# A Minibinder Against an ABM Domain-Containing Protein

The target is an ABM domain-containing protein from Bacteria.

Target sequence: MEERITIACYKPKSGKAEALRQLMKTHLPTLKEQKLVTERASIMMEAKDGTILEVFEWKSQAAIDQAHSNPAVLKMWEKFGEVCEYIPIGKVEEAADLFSGFTPFI

Starting design (the binder): QSAAEEEALQRIINVVQGFAQTGSTESGAAYLFDTAREQGLDIEYVIDRFREEAQKFLDKGNEDLAYIFSQMAIEFAENNREYRRRVLRRNQ

Modelled complex:
Amino acid sequence: MEERITIACYKPKSGKAEALRQLMKTHLPTLKEQKLVTERASIMMEAKDGTILEVFEWKSQAAIDQAHSNPAVLKMWEKFGEVCEYIPIGKVEEAADLFSGFTPFI
Amino acid sequence: QSAAEEEALQRIINVVQGFAQTGSTESGAAYLFDTAREQGLDIEYVIDRFREEAQKFLDKGNEDLAYIFSQMAIEFAENNREYRRRVLRRNQ
């Protein structure tokens, strides 16, 4: 079994930062309920521009593939699509720092 | 397209952004293709919209999302060709 760690970056749309923060609280719990992630706790953090970064662990590549046809996951991703844009970590300003620092997610 | 159909299409667009988390589109495209057909959407219109979304993200410099939407257009076209082939065979 080959676990996969992902760093996902969620840039809030204009006026949607609080909505995004509330959705983030449901992300790992939803994946865990669908048995797609390991028991490892996620680490969430906020960049200066309001982008939220999440480090979390999928059970496997197969779990990642299964997420794409899981109705509960797709419904959740629909909500994320309303409030944020996914961006690569390389577009997060702090990622260029020698020691990237972020605010703990709250 | 009608307002209701545009809303359904926008929901599909929002879901597709999630595929960038994983970079994989094939199984999700098949699922969303069936969803789009069940909702009565014009598949060629959906494909064109995916290409428009790909261009929008490319213009914004989000090449990963641009790629995902480009792949969705390709996957939808492939699923549509398979569907049409099945329909033609049934009508023979």
């Amino acid at each position: 079994m080959e676990e996969r760690i992902t760093i996902a970056c969620y840039k809030p749309k204009s006026g949607k930062a609080e909505a995004l923060r509330q959705l983030m609280k449901t992300h790992l719990p939803t994946l865990k309920e669908q048995k797609l992630v390991t028991e490892r706790a996620s680490i969430m953090m906020e960049a200066k521009d309001g982008t939220i970064l999440e480090v979390f662990e999928w059970k496997s590549q197969a779990a990642i593939d299964q997420a794409h046809s899981n109705p509960a996951v797709l419904k959740m991703w629909e909500k994320f699509g309303e409030v944020c844009e996914y961006i690569p970590i390389g577009k997060v300003e702090e990622a260029a720092d020698l020691f990237s620092g972020f605010t703990p997610f709250i | 397209q009608s307002a209701a159909e545009e809303e359904a299409l926008q929901r599909i667009i929002n879901v597709v952004q999630g595929f960038a988390q994983t970079g994989s589109t094939e199984s999700g495209a098949a699922y969303l293709f069936d969803t789009a057909r069940e909702q009565g959407l014009d598949i060629e219109y959906v494909i064109d919209r995916f290409r428009e979304e790909a261009q929008k993200f490319l213009d914004k410099g989000n090449e990963d999302l641009a790629y995902i939407f480009s792949q969705m257009a390709i996957e939808f076209a492939e699923n549509n060709r398979e569907y049409r082939r099945r329909v033609l065979r049934r009508n023979q």

Nothing here was measured in the laboratory; the structures and the binding outcomes alike are computational predictions.

## Step 1. Leucine in place of Asn14 and leucine in place of Asp64

Should the binder carry leucine in place of Asn14 together with leucine in place of Asp64, its predicted affinity for the target will rise. The pair is carried forward. Residue 14 lies on the binder's helix 1, where asparagine rests against the target's Glu78 and Gly81; leucine keeps both and reaches the target's Glu82. Residue 64, on helix 4, goes from a loose approach to the target's Pro88 to firm packing against it. A likely reason is that leucine's greasy side chain suits proline better than a charged aspartate does. The two replacements arrive together, so neither can claim the gain alone.

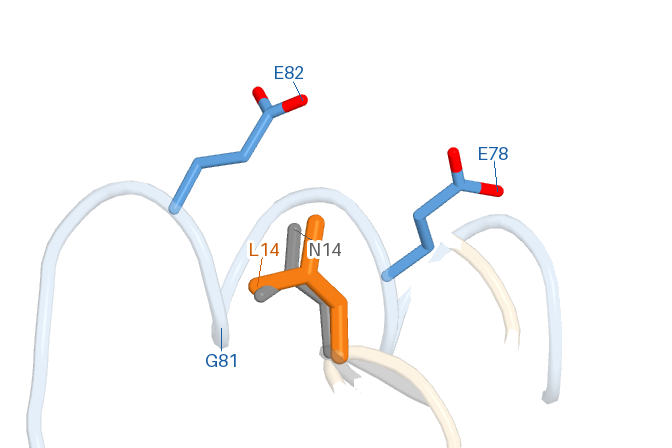
Leucine (orange) in place of the binder's Asn14 (gray), with the target's Glu78, Gly81 and Glu82 in blue. Only one of the repeated predictions is pictured each time, with dashes for its possible hydrogen bonds; the text counts only contacts that most of the models share.

## Step 2. Phenylalanine in place of Gln21 and tyrosine in place of Leu64

My guess is that phenylalanine in place of Gln21, joined with tyrosine in place of Leu64, weakens predicted binding severely, and the best design so far stays as it is. In that design Gln21, on helix 1, hydrogen-bonds to the target's His27 and Tyr86 and packs on Trp77 and Tyr86. Phenylalanine touches many more target residues, among them Thr6, Ala8, Tyr10, Phe56 and Trp58, but it cannot form side-chain hydrogen bonds. That loss may outweigh the added contact. Tyr64 still packs on the target's Pro88, though the binder's Ala20 and Leu65 lose their contacts with Tyr86 and Glu85. The pair leaves the blame undivided.

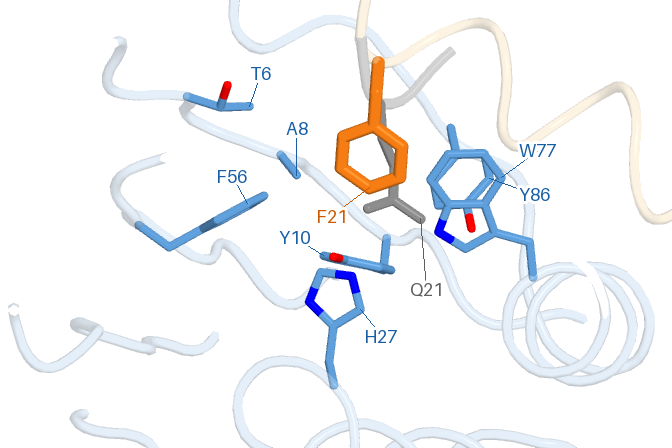
Phenylalanine in place of the binder's Gln21, with the target's Thr6, Ala8, Tyr10, His27, Phe56, Trp77 and Tyr86.

## Step 3. Valine in place of Phe19 and leucine in place of Phe57

The variant of this binder with valine in place of Phe19 and leucine in place of Phe57 is predicted to be a much weaker binder than the best design so far, which is kept. Phe19, on helix 1, packs on the target's His68 and Trp77; Phe57, on helix 3, packs on the target's Glu85. With both replaced, the prediction no longer settles on a reliable arrangement, so the new contacts cannot be read. Both new side chains are smaller and lack an aromatic ring, which may leave the surface poorly filled. Which one matters more is unknown.

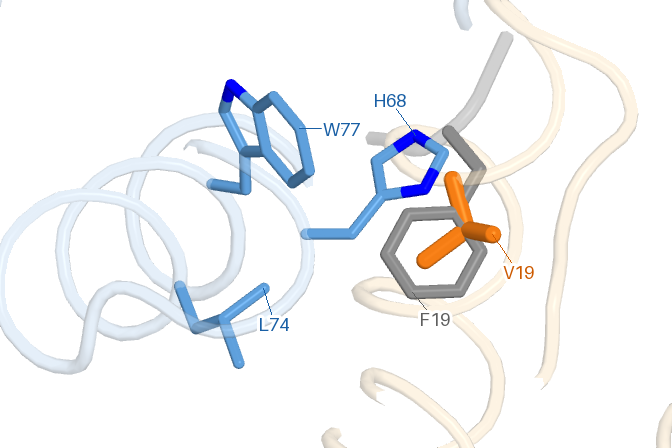
Valine in place of the binder's Phe19, with the target's His68, Leu74 and Trp77.

## Step 4. Tyrosine in place of Gln21 and aspartate in place of Asn62

If you make two replacements in this binder, tyrosine in place of Gln21 and aspartate in place of Asn62, predicted binding to the target goes down steeply. The best design so far is unchanged. Tyr21 gives up the target's His27, Trp77 and Tyr86 for Thr6, Ile64 and His68, and the whole binder shifts. Asn62, in a loop, hydrogen-bonds to the target's Glu85 and to the backbone of Tyr86; Asp62 holds neither. Aspartate's negative charge probably sits badly beside Glu85. The shift brings Arg11 a salt bridge with the target's Glu82, but Leu14 loses Glu78 and Glu82, and Val15 loses Leu74.

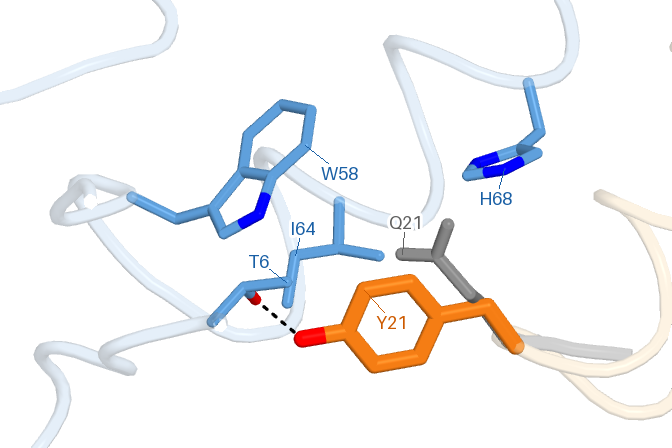
Tyrosine in place of the binder's Gln21, the old binder laid onto the new pose, with the target's Thr6, Trp58, Ile64 and His68.

## Step 5. Phenylalanine in place of Gly18

Outcome of phenylalanine in place of Gly18: it is predicted to destabilize the complex with the target badly, and it is not kept. Gly18 sits on helix 1, only just within reach of the target's Trp77 and Tyr86. Once phenylalanine is there, no dependable placement of the binder emerges. Glycine is the smallest residue and phenylalanine one of the bulkiest, so a plausible reading is that this close stretch of helix has no room for a large side chain. This is a single replacement, so the predicted loss belongs to it.

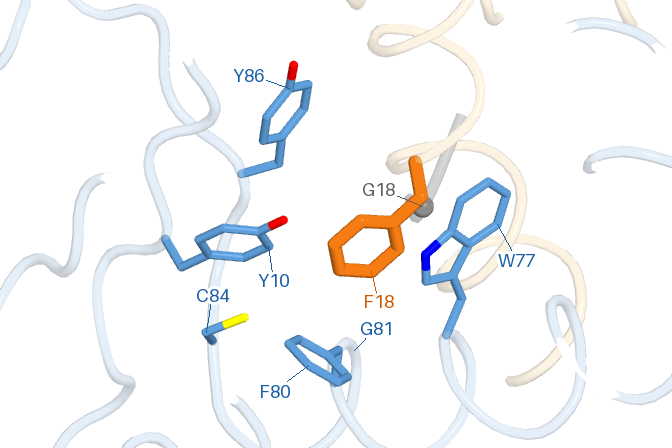
Phenylalanine in place of the binder's Gly18, with the target's Tyr10, Trp77, Phe80, Gly81, Cys84 and Tyr86.

## Step 6. Valine in place of Leu14 and phenylalanine in place of Leu64

Consequence of valine in place of Leu14 combined with phenylalanine in place of Leu64: greatly weakened binding, by prediction. The best design so far stands. Before the change, Leu14 packs on the target's Glu78, Gly81 and Glu82, while Leu64 packs on Pro88. Afterward the interface is too uncertain to interpret at either position. Valine is shorter than leucine and may not reach as far across the target's helix, but phenylalanine at 64 could equally be at fault.

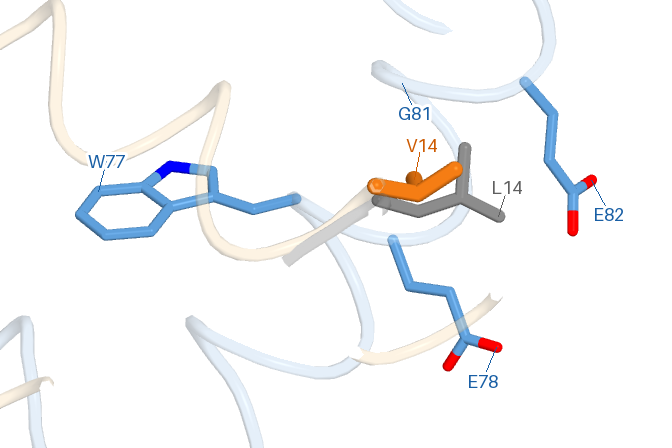
Valine in place of the binder's Leu14, with the target's Trp77, Glu78, Gly81 and Glu82.

## Step 7. Valine in place of Thr25

Should the binder carry valine in place of Thr25, its affinity for the target is expected to rise. The replacement is carried forward. Residue 25 belongs to the loop after helix 1, and neither threonine nor valine makes a steady contact with the target. The change stands alone, so the predicted gain is its own, but the contacts do not explain it.

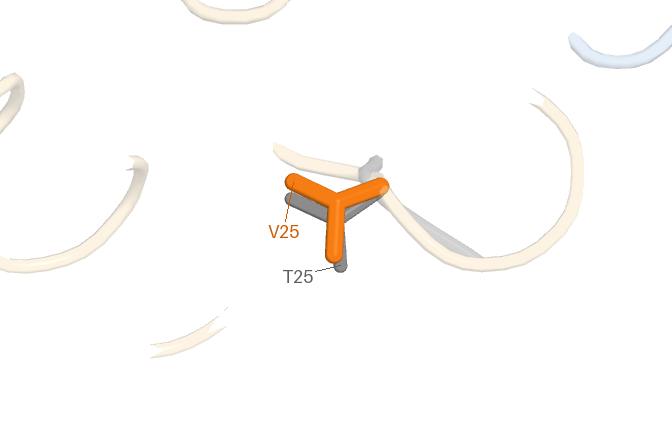
Valine in place of the binder's Thr25; no target residue is close enough to be drawn.

## Step 8. Isoleucine in place of Val15

My guess is that isoleucine in place of Val15 leaves predicted binding about unchanged, so the best design so far remains. On helix 1, Val15 packs on the target's Leu74 and Glu78, and isoleucine packs on the same two. Both side chains are branched and greasy, differing by one carbon, which fits so small an effect. Elsewhere the binder's Gln21 picks up a hydrogen bond to the target's Tyr10, without a clear predicted benefit.

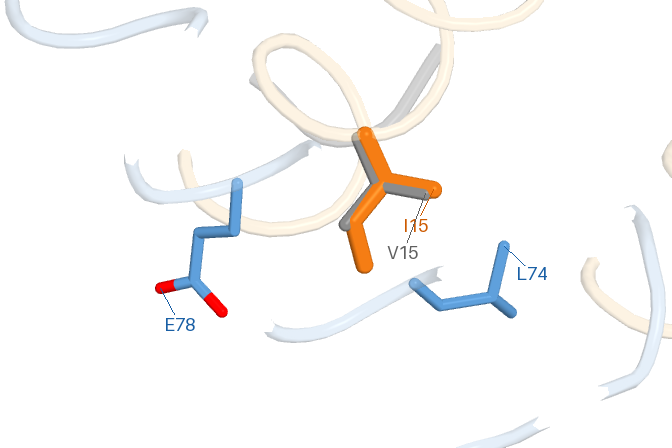
Isoleucine in place of the binder's Val15, with the target's Leu74 and Glu78.

## Step 9. Isoleucine in place of Val15 and leucine in place of Phe33

The variant with isoleucine in place of Val15 and leucine in place of Phe33 is predicted to be a stronger binder than the best design so far, and it takes over that role. Ile15 again packs on the target's Leu74 and Glu78. Residue 33, on helix 2, has no steady target contact before or after. Since isoleucine alone makes little difference, Leu33 probably contributes, by itself or in combination. The visible change is at the binder's Ser27, which now packs on the target's Asp65 and His68 and hydrogen-bonds to Asp65 itself rather than to its backbone. How residue 33 would cause this is not evident.

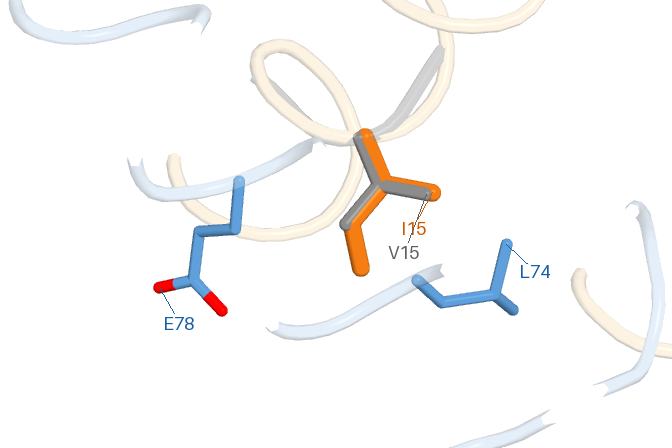
Isoleucine in place of the binder's Val15, with the target's Leu74 and Glu78.

## Step 10. Proline in place of Gln21 and alanine in place of Phe57

If you make proline in place of Gln21 and alanine in place of Phe57 in this binder, predicted binding to the target goes down by a wide margin. The best design so far is retained. Gln21 packs on the target's Tyr10, Trp77 and Tyr86 and hydrogen-bonds to His27 and Tyr86; proline keeps only the packing on Tyr86. Phe57 loses its contact with the target's Glu85 on becoming alanine. Proline also tends to disrupt helices, a probable handicap on helix 1. Ser27 slips back to Asp65's backbone. The two losses cannot be weighed separately.

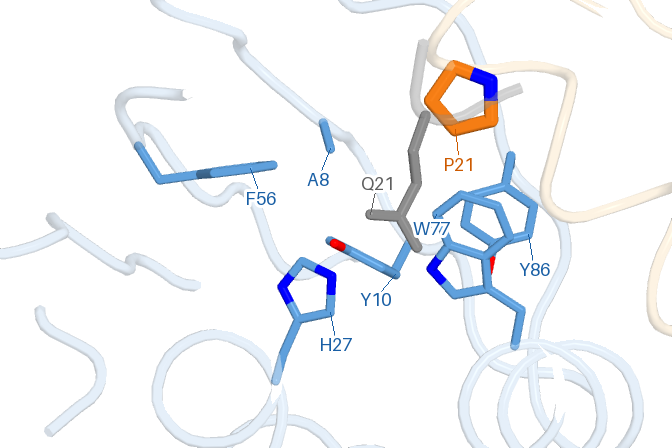
Proline in place of the binder's Gln21, with the target's Ala8, Tyr10, His27, Phe56, Trp77 and Tyr86.

## Step 11. Serine in place of Leu14 and histidine in place of Tyr31

Outcome of serine in place of Leu14 with histidine in place of Tyr31: the complex with the target is predicted to be destabilized, and the pair is set aside. Ser14 still packs on the target's Glu78 and Gly81 but no longer on Glu82. On helix 2, Tyr31 packs on the target's Ser69 and Leu74; His31 keeps only Ser69. Both new side chains are smaller and more polar, so lost greasy contact is a reasonable explanation, shared between them.

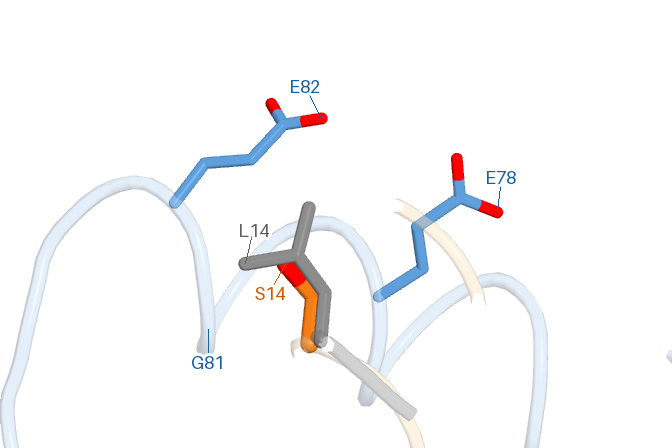
Serine in place of the binder's Leu14, with the target's Glu78, Gly81 and Glu82.

## Step 12. Arginine in place of Phe19 and lysine in place of the binder's Glu78

Consequence of arginine in place of Phe19 and lysine in place of the binder's own Glu78: strengthened binding, as predicted by the modelling. Both are carried forward. Phe19 packs on the target's His68 and Trp77; Arg19 gives up Trp77 but adds a hydrogen bond to His68 while still packing on it. Arginine is long and polar, which may suit His68. Binder residue 78, on helix 4, has no steady target contact in either form, so its share is unclear. Nearby, Gln21 gains packing on the target's His27 and a hydrogen bond to Trp77, while Leu14 loses Glu82 and Leu65 loses Glu85.

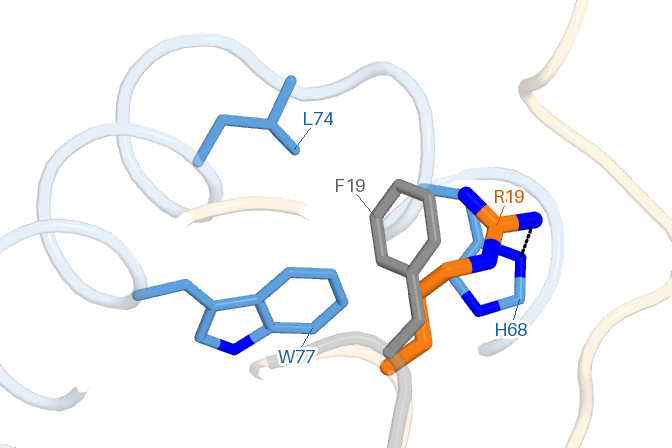
Arginine in place of the binder's Phe19, with the target's His68, Leu74 and Trp77.

## Step 13. Leucine in place of Gly18

Should the binder carry leucine in place of Gly18, its predicted affinity for the target will fall heavily. The best design so far holds. Glycine merely skirts the target's Trp77 and Tyr86, and with leucine the predicted interface loses its definition. Leucine is smaller than phenylalanine but still far larger than glycine, so crowding remains the likeliest account. Again the replacement is made alone.

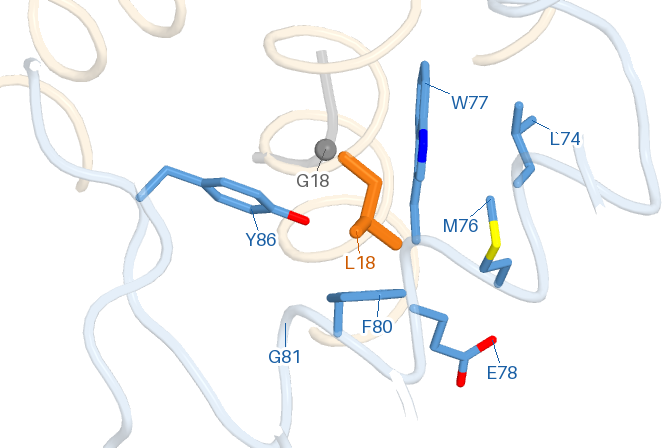
Leucine in place of the binder's Gly18, laid onto the earlier design's pose, with the target's Leu74, Met76, Trp77, Glu78, Phe80, Gly81 and Tyr86.

## Step 14. Methionine in place of Gly18 and alanine in place of Ser24

My guess is that methionine in place of Gly18 plus alanine in place of Ser24 weakens predicted binding drastically; neither is kept. Ser24, in the loop after helix 1, lies loosely near the target's Gln61, Ile64, Asp65 and His68. With both changes, the binder has no trustworthy position on the target. Methionine is flexible but still bulky beside glycine, so crowding may apply here too, though the alanine's part is not separated.

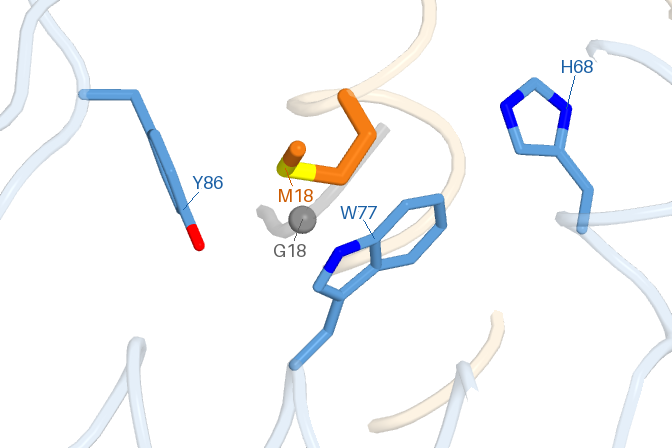
Methionine in place of the binder's Gly18, with the target's His68, Trp77 and Tyr86.

## Step 15. Methionine in place of Gln21 and isoleucine in place of Thr22

The variant with methionine in place of Gln21 and isoleucine in place of Thr22 is predicted to be a far weaker binder than the best design so far, which stays in place. There, Gln21 hydrogen-bonds to the target's His27, Trp77 and Tyr86, and its neighbor Thr22 hydrogen-bonds to His68 while packing on Trp58, Ile64 and Trp77. The altered interface cannot be resolved with confidence. Both replacements exchange polar side chains for greasy ones, and the lost hydrogen bonding is a fair suspect.

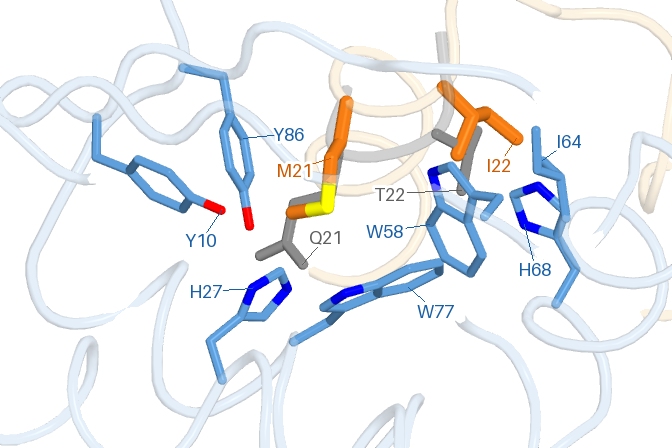
Methionine in place of the binder's Gln21 and isoleucine in place of its Thr22, with the target's Tyr10, His27, Trp58, Ile64, His68, Trp77 and Tyr86.

## Step 16. Serine in place of Tyr31 and phenylalanine in place of Leu65

If you make serine in place of Tyr31 and phenylalanine in place of Leu65 in this binder, binding to the target is predicted to go down very markedly. The best design so far persists. Tyr31 packs on the target's Ser69 and Leu74, and Leu65, on helix 4, packs on Tyr86. The new side chains have no clearly predicted place. Serine is too small to replace tyrosine's broad contact, which may be part of the trouble; the phenylalanine may be the rest.

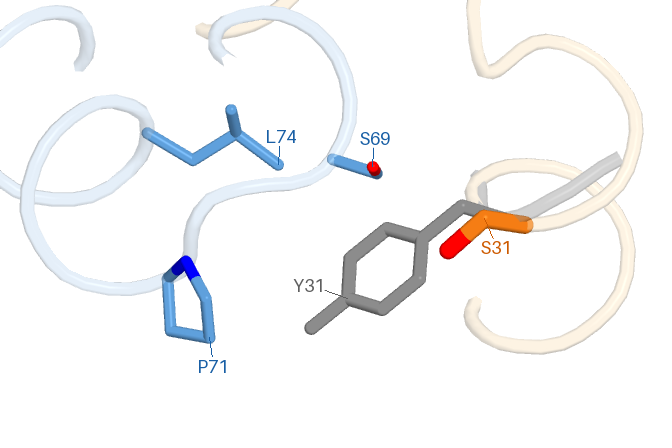
Serine in place of the binder's Tyr31, laid onto the earlier design's pose, with the target's Ser69, Pro71 and Leu74.

## Step 17. Phenylalanine in place of Leu14 and asparagine in place of Ser27

Outcome of phenylalanine in place of Leu14 and asparagine in place of Ser27: a complex with the target that is predicted to be less stable, so neither is adopted. Phe14 finds Trp77, Phe80, Gly81, Cys84, Glu85 and Tyr86 on the target but leaves Glu78, and the binder shifts. Ser27, in its loop, hydrogen-bonds to the target's Asp65 and His68; Asn27 only grazes His68 and Ser69. Arg19 also loses its hydrogen bond to His68. Phenylalanine's bulk may help force the shift, at the expense of polar contacts elsewhere.

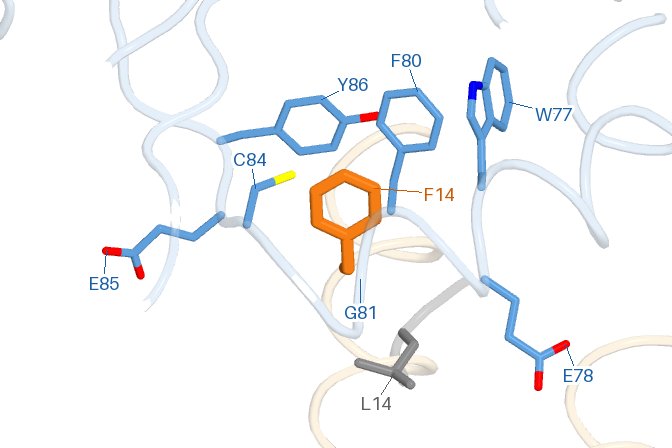
Phenylalanine in place of the binder's Leu14, with the target's Trp77, Glu78, Phe80, Gly81, Cys84, Glu85 and Tyr86.

## Step 18. Threonine in place of Leu14 and tryptophan in place of Glu63

Consequence of threonine in place of Leu14 and tryptophan in place of Glu63: severely weakened binding, by prediction. The best design so far is not displaced. Leu14 packs on the target's Glu78 and Gly81, while Glu63, on helix 4, hovers near Pro88 and Lys91. No firm binding arrangement survives the pair. Threonine is shorter and more polar than leucine, and tryptophan removes a negative charge near Lys91; either could contribute.

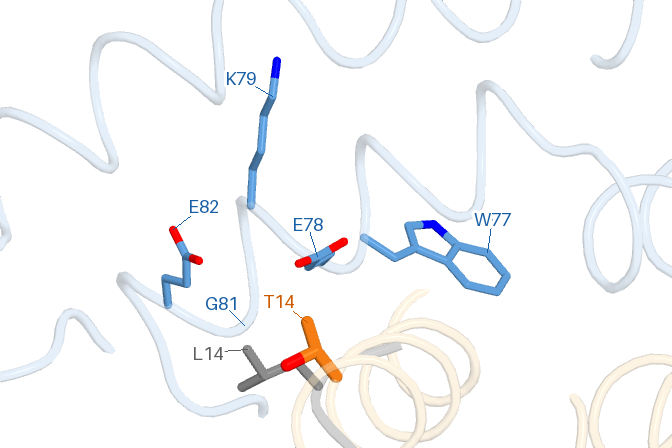
Threonine in place of the binder's Leu14, laid onto the earlier design's pose, with the target's Trp77, Glu78, Lys79, Gly81 and Glu82.

## The best design overall

The design reached in step 12 remains the best, and it is predicted to bind far better than the starting one. It carries Leu14, Ile15, Arg19, Val25, Leu33, Leu64 and Lys78.

Final design: QSAAEEEALQRIILIVQGRAQTGSVESGAAYLLDTAREQGLDIEYVIDRFREEAQKFLDKGNELLAYIFSQMAIEFAKNNREYRRRVLRRNQ

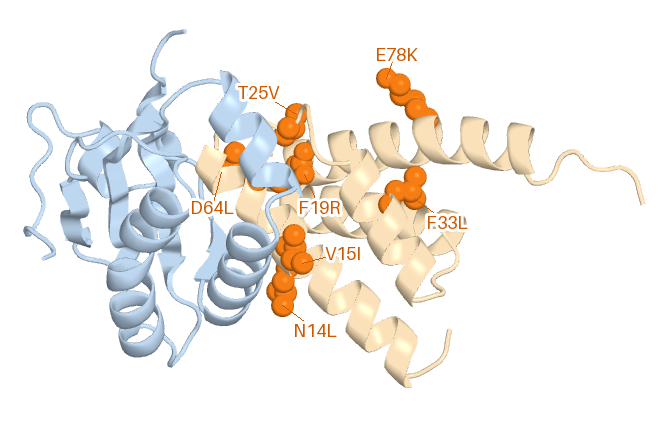
The whole final complex, target in pale blue and binder in pale orange, with the side chains that differ from the start as orange spheres.

## What this target wants from a binder

The predictions favor a binder whose helix 1 carries most of the interface. Position 14 favors leucine against the target's Glu78 and Gly81: valine, serine, phenylalanine and threonine all fare worse, though always with a second replacement. Position 15 accepts valine or isoleucine beside Leu74. Position 18 should stay glycine, the firmest lesson here, since phenylalanine and leucine each fare badly there alone.

Position 21 favors glutamine, which hydrogen-bonds among the target's His27, Trp77 and Tyr86; phenylalanine, tyrosine, proline and methionine all do badly, each in company. Position 19 appears to suit a long polar arginine facing His68, and Thr22 and Ser27 add polar contacts around His68 and Asp65 that seem worth keeping.

At the edges, the predictions favor tyrosine at 31, phenylalanine at 57, asparagine at 62 and leucine at 64 and 65, but each was tested only in pairs. Valine at 25 is predicted to help without touching the target, and leucine at 33 probably does too, so residues away from the interface deserve attention. What to avoid is bulk at position 18, greasy side chains in place of the polar ones at 21 and 22, and the assumption that more contact always raises predicted affinity.